The target is a bacterial DUF3168 domain-containing protein.

Target sequence: MADALESVLDAIATLQGTVSTPSGEKALTHAYDELPESLATYPCFVNVLREEDNFAYQSGARQRSSVTIDMYLCWQPGSGTYADSSRRVWRKAVLDKFGANSSFSGTAITSAIERIAYDEPLRLSETRSYPGIKFELRVTMLASTVELAV

Starting minibinder sequence: SKEEKYDFFMDKFHDRLSEEKADELNDLIFDYLDKVAKELGKEYEYIVDVVYDMSDEQMEELNKIREEHYKKEFGEEFEKEFEKFKKENQ

In silico complex, binder last:
């Protein structure tokens, strides 16, 4: 049985795969549910767990936690690459999909994209960075107690 | 734009590369971007940001790196399709 965080990461990648391709844009090629060592095709989503806060309500055996996940929509390094208009239409498509699906079909209590950055490439290593759009996603979920009840 | 159409064309072939061959191309690209950063005398937190400072000549060289890689991997098919692309998008 996957823990709550792993289930949320899987749900995020699944939802990313359903984002509607904006008119005139290349379709998403992959959405990673685990951090890859390198990217082979583009555009793709990569998800990085950045922060977790355990602000639990003590109500029986259940606790809430909040995680911040950096969702990176990435393009090929060194292409001349996405234009402002491409970024804006992808921004809208991602916001629309995630805004309509904030609970990930019940995997999470709620979620929200809280920040978008255009100047923070995904950095997988000292020598590998990938241009794109970073969406900071906050997810509230039932965790720790659910994990212990396995 | 012309660069968006060009990138879209190249992406069709890029998607057909194996992971190994895509990694080889990534290494060639990253090596070139590092070379350009040194030629410009600038330090970049993210090496991919070099593309915003590249001259037309530097961009042409980067494009040749991608073109040569796809030509090596797909041969005559790439050459034929690329000549068709160039005629249609003068």

All structures and binding outcomes here are computed estimates, plausible but never measured.

## Variant 1

What happens when binder helix 1 takes Asp15Trp and helix 3 takes Val51Leu?

The calculation strongly disfavors the pair. In the starting design, Asp15 forms a salt bridge with target Lys26, while Val51 only grazes target Gly78 and Thr81. The variant has no reliable placement. Losing the charge pair is a plausible cause, but the two effects cannot be separated.

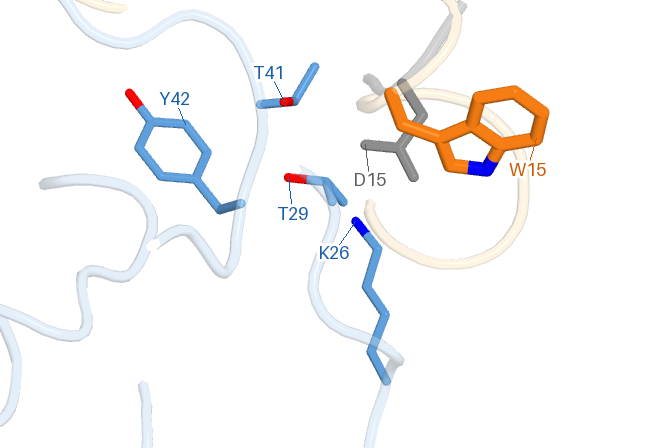
Asp15Trp overlaid on the earlier pose near target Lys26 and Tyr42, with the old side chain gray, the new one orange and target residues blue. Throughout, dashed lines are the polar contacts of just the one model drawn; the text counts only contacts that most of the models share.

## Variant 2

How do Glu4Asp in helix 1 and Leu62Tyr in helix 4 fare together?

They give a far poorer predicted binder, with no dependable pose. Glu4 originally brushes target Ala83, Ser85 and Ser86, and Leu62 rests against target Gly78. A tyrosine ring may fit badly against that loop's backbone, although either replacement could be responsible.

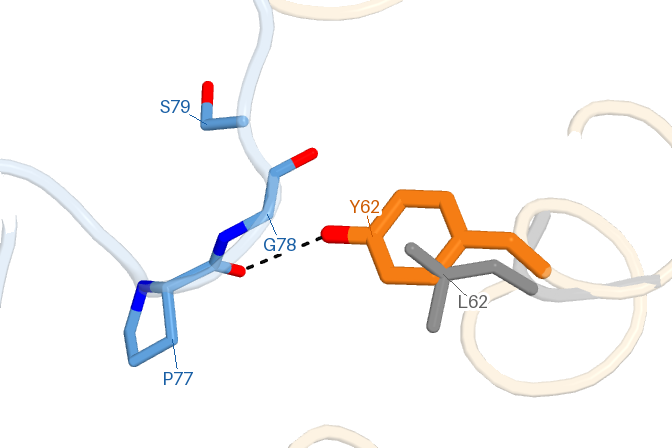
Leu62Tyr beside target Pro77, Gly78 and Ser79.

## Variant 3

What does Ile29Gly do in helix 2?

It is heavily disfavored by the calculation. Ile29 lies against target Pro77, a nonpolar ring that suits a hydrocarbon partner. Glycine removes the side chain and tends to loosen helices, either of which could explain why no convincing complex emerges.

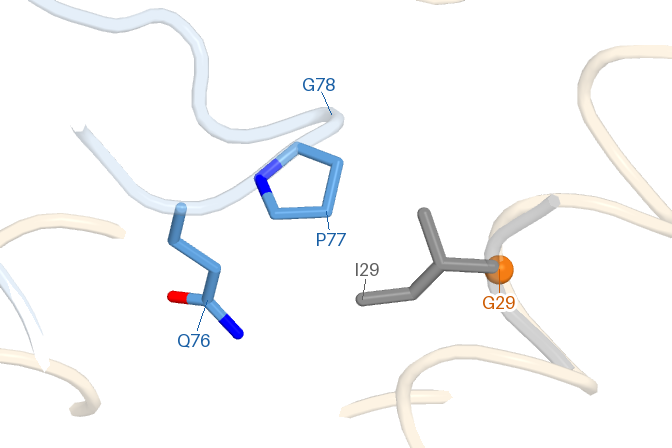
Ile29Gly overlaid on the earlier pose, near target Gln76, Pro77 and Gly78.

## Variant 4

How does Phe8Tyr in helix 1 compare with the running best?

The calculation finds them about equal, so the replacement is not kept. Phe8 leans on target Lys26, whereas tyrosine makes no consistent target contact. This particular packing therefore appears dispensable.

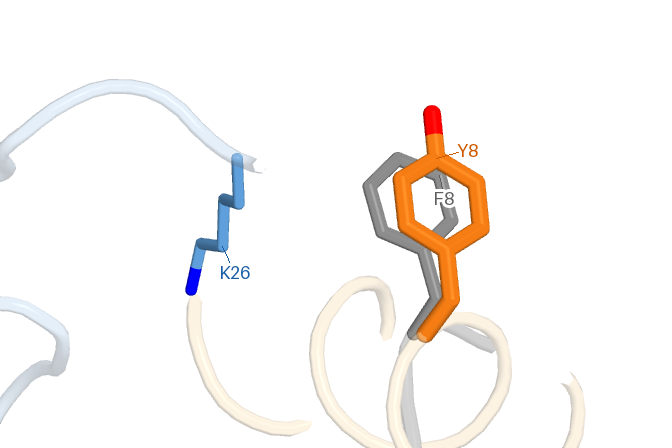
Phe8Tyr with target Lys26.

## Variant 5

What follows from Val48Leu in helix 3 plus Met59Leu in helix 4?

The result is a much poorer predicted binder whose position is uncertain. Val48 nestles among target Pro77, Pro121, Ser129 and Pro131, while Met59 hardly reaches target Gly78. Leucine may not match this proline-lined site, but the pair does not isolate its effect.

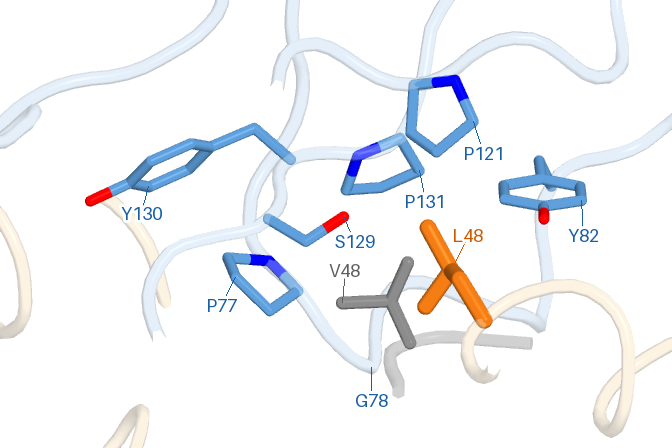
Val48Leu among target Pro77, Pro121, Ser129 and Pro131.

## Variant 6

What is the effect of Asp15Tyr alone?

The calculation disfavors it sharply and settles on no pose. Neutral tyrosine cannot reproduce the salt bridge from Asp15 to target Lys26. Together with the tryptophan variant, this suggests that a small acidic side chain suits the position better than a bulky aromatic one.

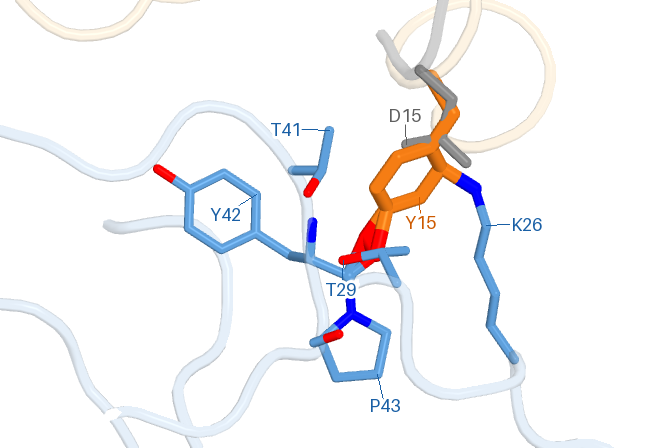
Asp15Tyr near target Lys26, Thr29, Thr41 and Tyr42.

## Variant 7

How does the design respond to Val48Ile?

It becomes a far poorer predicted binder. Isoleucine keeps valine's branching and adds only one carbon, yet the fit against target Pro77, Pro121, Ser129 and Pro131 gives way to an unreliable pose. The site seems to select for shape as well as hydrophobicity.

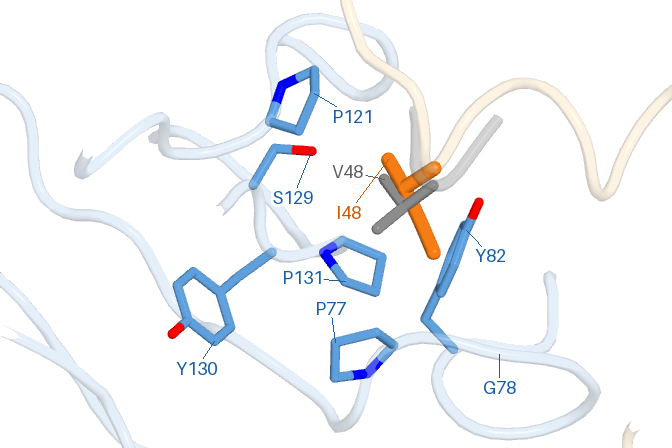
Val48Ile with target Pro77, Pro121, Ser129 and Pro131.

## Variant 8

Where does Phe30Val in helix 2 leave the design?

It is strongly disfavored by the calculation. Phe30 spans target Pro77, Arg128, Ser129 and Tyr130, bridging a loop and a strand. Valine is probably too small to cover that surface, and the variant cannot be placed with confidence.

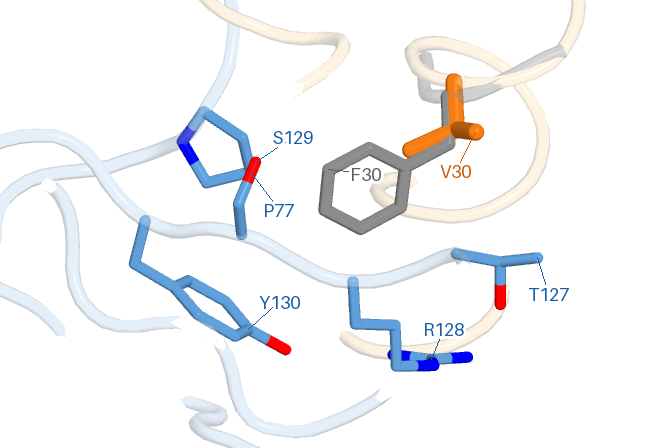
Phe30Val overlaid on the earlier pose, near target Pro77, Arg128, Ser129 and Tyr130.

## Variant 9

What comes of combining Val48Tyr and Val51Thr in helix 3?

This is a poorer predicted binder, though the drop is smaller than for the other position 48 variants. The pair alters both the valine seated among the target's prolines and the one skimming target Gly78 and Thr81, leaving no trustworthy pose. The contacts do not explain why a variant with a larger residue at 48 suffers less.

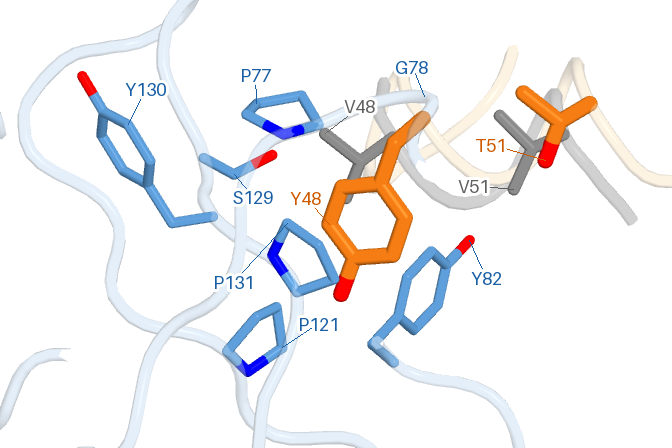
Val48Tyr and Val51Thr, with target Pro77, Gly78, Pro121 and Pro131.

## Variant 10

How does Asp15Tyr fare alongside Asp7Thr, also in helix 1?

The calculation heavily disfavors the combination, and its placement is unresolved. Asp7 originally hydrogen-bonds to the backbone of target Gly80, and Asp15 pairs with target Lys26. Since Asp15Tyr is already very costly alone, little can be concluded about Asp7Thr.

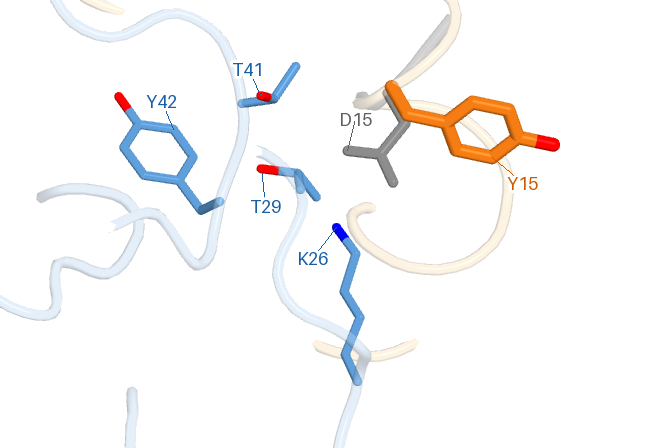
Asp15Tyr overlaid on the earlier pose, beside target Lys26, Thr29, Thr41 and Tyr42.

## Variant 11

What does Arg66His change in helix 4?

It yields a much poorer predicted binder with no clear pose. Arg66 makes only glancing contact with target Gln76, Gly78 and Ser79. Histidine is shorter and mostly uncharged, so reach or charge may matter more than those light contacts suggest.

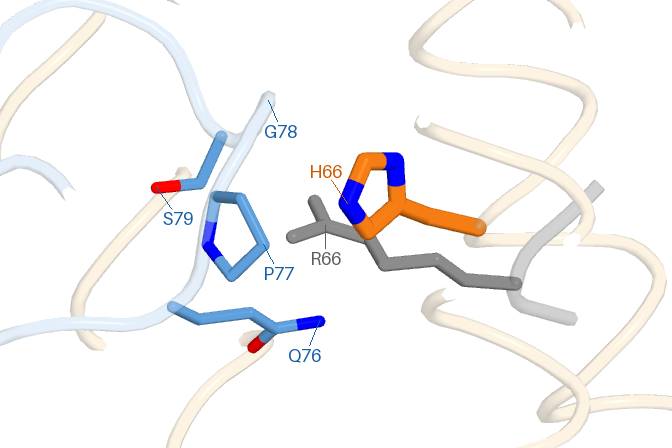
Arg66His beside the target loop from Gln76 to Ser79.

## Variant 12

How does the calculation treat Tyr70Met, further along helix 4?

It disfavors the replacement by a wide margin. Tyr70 scarcely meets target Gln76, yet the methionine variant has no reliable placement. The contacts do not account for this, though the ring might support the binder's own fold.

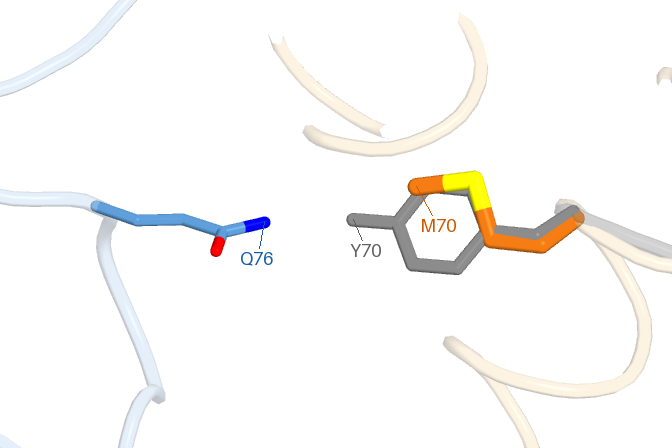
Tyr70Met overlaid on the earlier pose, with target Gln76.

## Variant 13

What happens with Ile29Ala in helix 2?

A far poorer predicted binder results, so the starting design remains the running best. Alanine suits helices but, like glycine, leaves the pose uncertain. This points to isoleucine's nonpolar bulk against target Pro77 as the likely missing feature in both variants.

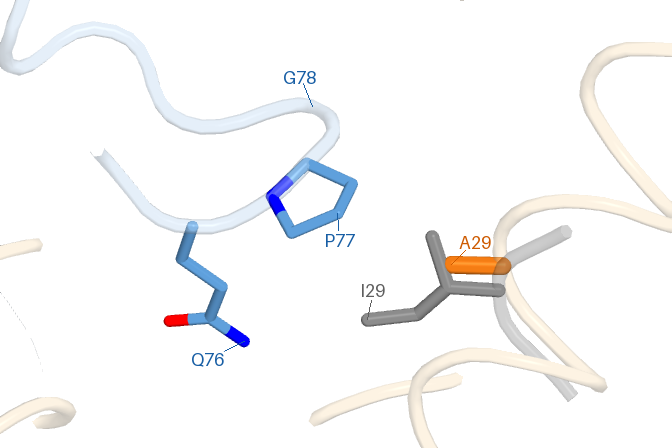
Ile29Ala near target Gln76, Pro77 and Gly78.

## Variant 14

How does Asn63Asp in helix 4 compare?

It is favored by the calculation and becomes the running best. Neither asparagine nor aspartate holds a steady contact with the target, but binder Arg66 gains a hydrogen bond to target Gln76. The new negative charge, about one helical turn away, may help orient that arginine.

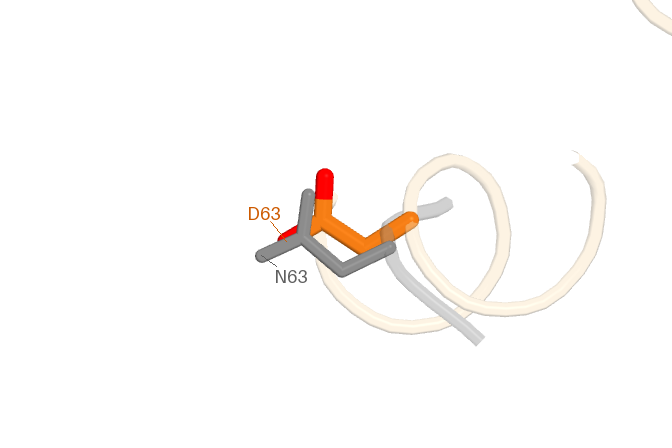
Asn63Asp, with no target residue close enough to be drawn.

## Variant 15

With Asp63 in place, what does Glu4Lys do in helix 1?

It makes a better predicted binder and is carried forward. The faint contacts of Glu4 with target Ala83, Ser85 and Ser86 disappear, and lysine finds no steady partner here. Elsewhere, binder Glu3 gains a hydrogen bond to target Ser85 and binder Tyr6 settles against target Trp75 and Gln76, while binder Phe8 and Asp11 stop packing against target Lys26. The benefit may come from a shift in how helix 1 sits.

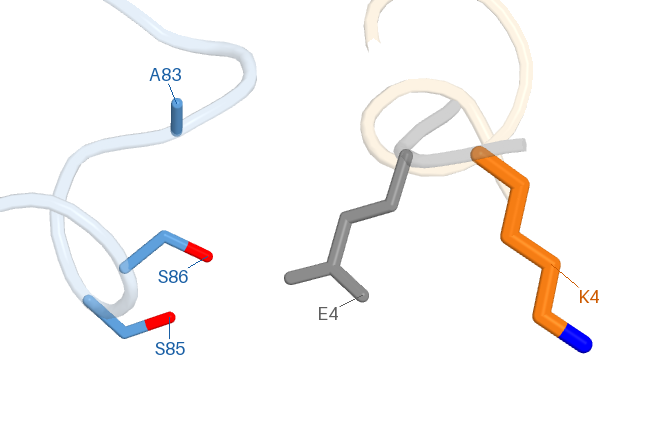
Glu4Lys with target Ala83, Ser85 and Ser86.

## Variant 16

What results from adding Asp27Pro in helix 2?

The calculation strongly disfavors it relative to the running best. Asp27 forms a salt bridge with target Arg128. Proline removes the charge and tends to disrupt helices, and either effect could underlie the lack of a dependable pose.

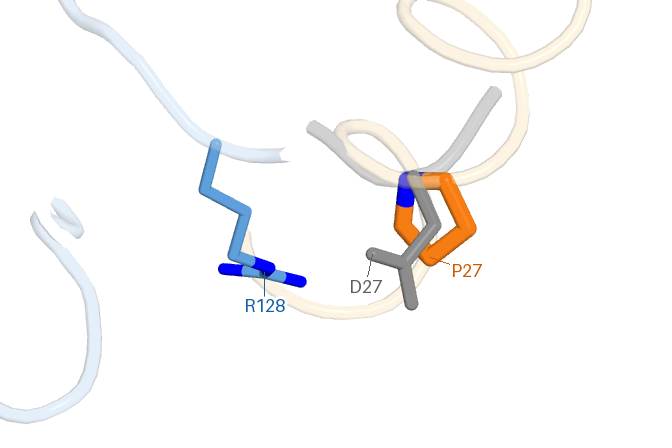
Asp27Pro overlaid on the earlier pose, beside target Arg128.

## Variant 17

How does Leu25Ala in helix 2 turn out?

The variant is a much poorer predicted binder and is set aside. Leu25 just brushes target Gln76, and alanine makes no lasting contact. Helix 1 also changes partners: the recent Glu3 and Tyr6 contacts vanish, Lys4 forms a salt bridge with target Glu25, Phe8 rests on that glutamate, and Asp11 again lies against target Lys26. This exchange does not clearly explain the loss; leucine may help hold the binder's helices together.

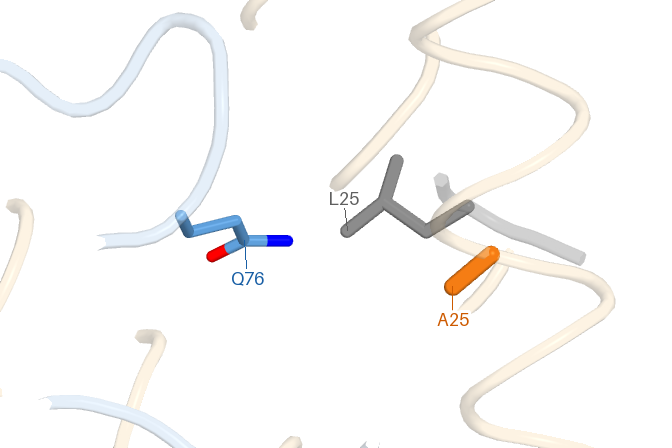
Leu25Ala with target Gln76.

## Variant 18

What is the outcome of His14Asn in helix 1 with Asp34Glu in helix 2?

The calculation favors the pair, and both are kept. Asn14 preserves histidine's hydrogen bond to the backbone of target Ala40 but gives up its packing against target Tyr42. The longer Glu34 just reaches target Thr127, whereas Asp34 has no steady contact.

Binder Lys4 gains a salt bridge with target Glu25, binder Phe8 lies against target Glu25 and Lys26, and the Glu3 and Tyr6 contacts are lost. A similar exchange accompanies the disfavored Leu25Ala, so it cannot by itself explain the gain, and neither replacement can be credited alone.

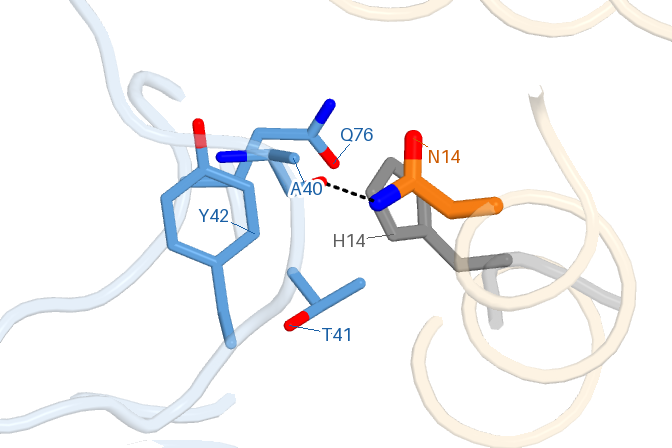
His14Asn near target Ala40, Thr41, Tyr42 and Gln76.

## What the predictions favor

The overall best is variant 18, which carries Glu4Lys, His14Asn, Asp34Glu and Asn63Asp. It is a far better predicted binder than the starting design, with a confidently modelled interface.

Final sequence: SKEKKYDFFMDKFNDRLSEEKADELNDLIFDYLEKVAKELGKEYEYIVDVVYDMSDEQMEELDKIREEHYKKEFGEEFEKEFEKFKKENQ

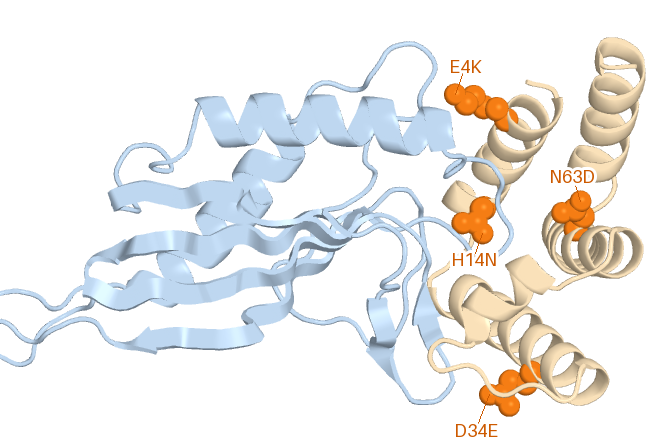
The final complex, with the target pale blue, the binder pale orange and side chains that differ from the start as orange spheres.

The predictions favor a closely fitted nonpolar center around target Pro77. On the binder, this means isoleucine's bulk at 29, a broad aromatic ring at 30 extending to target Arg128 through Tyr130, and valine at 48 among the prolines. Nearby, binder Tyr46 lies against target Pro121, Arg123 and Ser129, and the backbone at binder positions 45, 47 and 48 hydrogen-bonds to target Arg123 or Ser129.

Around that center, the favored design matches charges: binder Asp11 and Asp15 pair with target Lys26, Asp23 and Asp27 with target Arg128, and Lys4 with target Glu25. Binder Asn14 and Asn26 hydrogen-bond to the target backbone at Ala40 and Leu39, respectively, while binder Arg66 reaches target Gln76, perhaps helped by Asp63.

The calculations argue against shrinking binder residues 29 or 30, enlarging 48, or placing an aromatic residue at 15 or proline at 27. They also favor keeping Leu25, Arg66 and Tyr70, where even a light contact with the target does not mean that the side chain is free to change.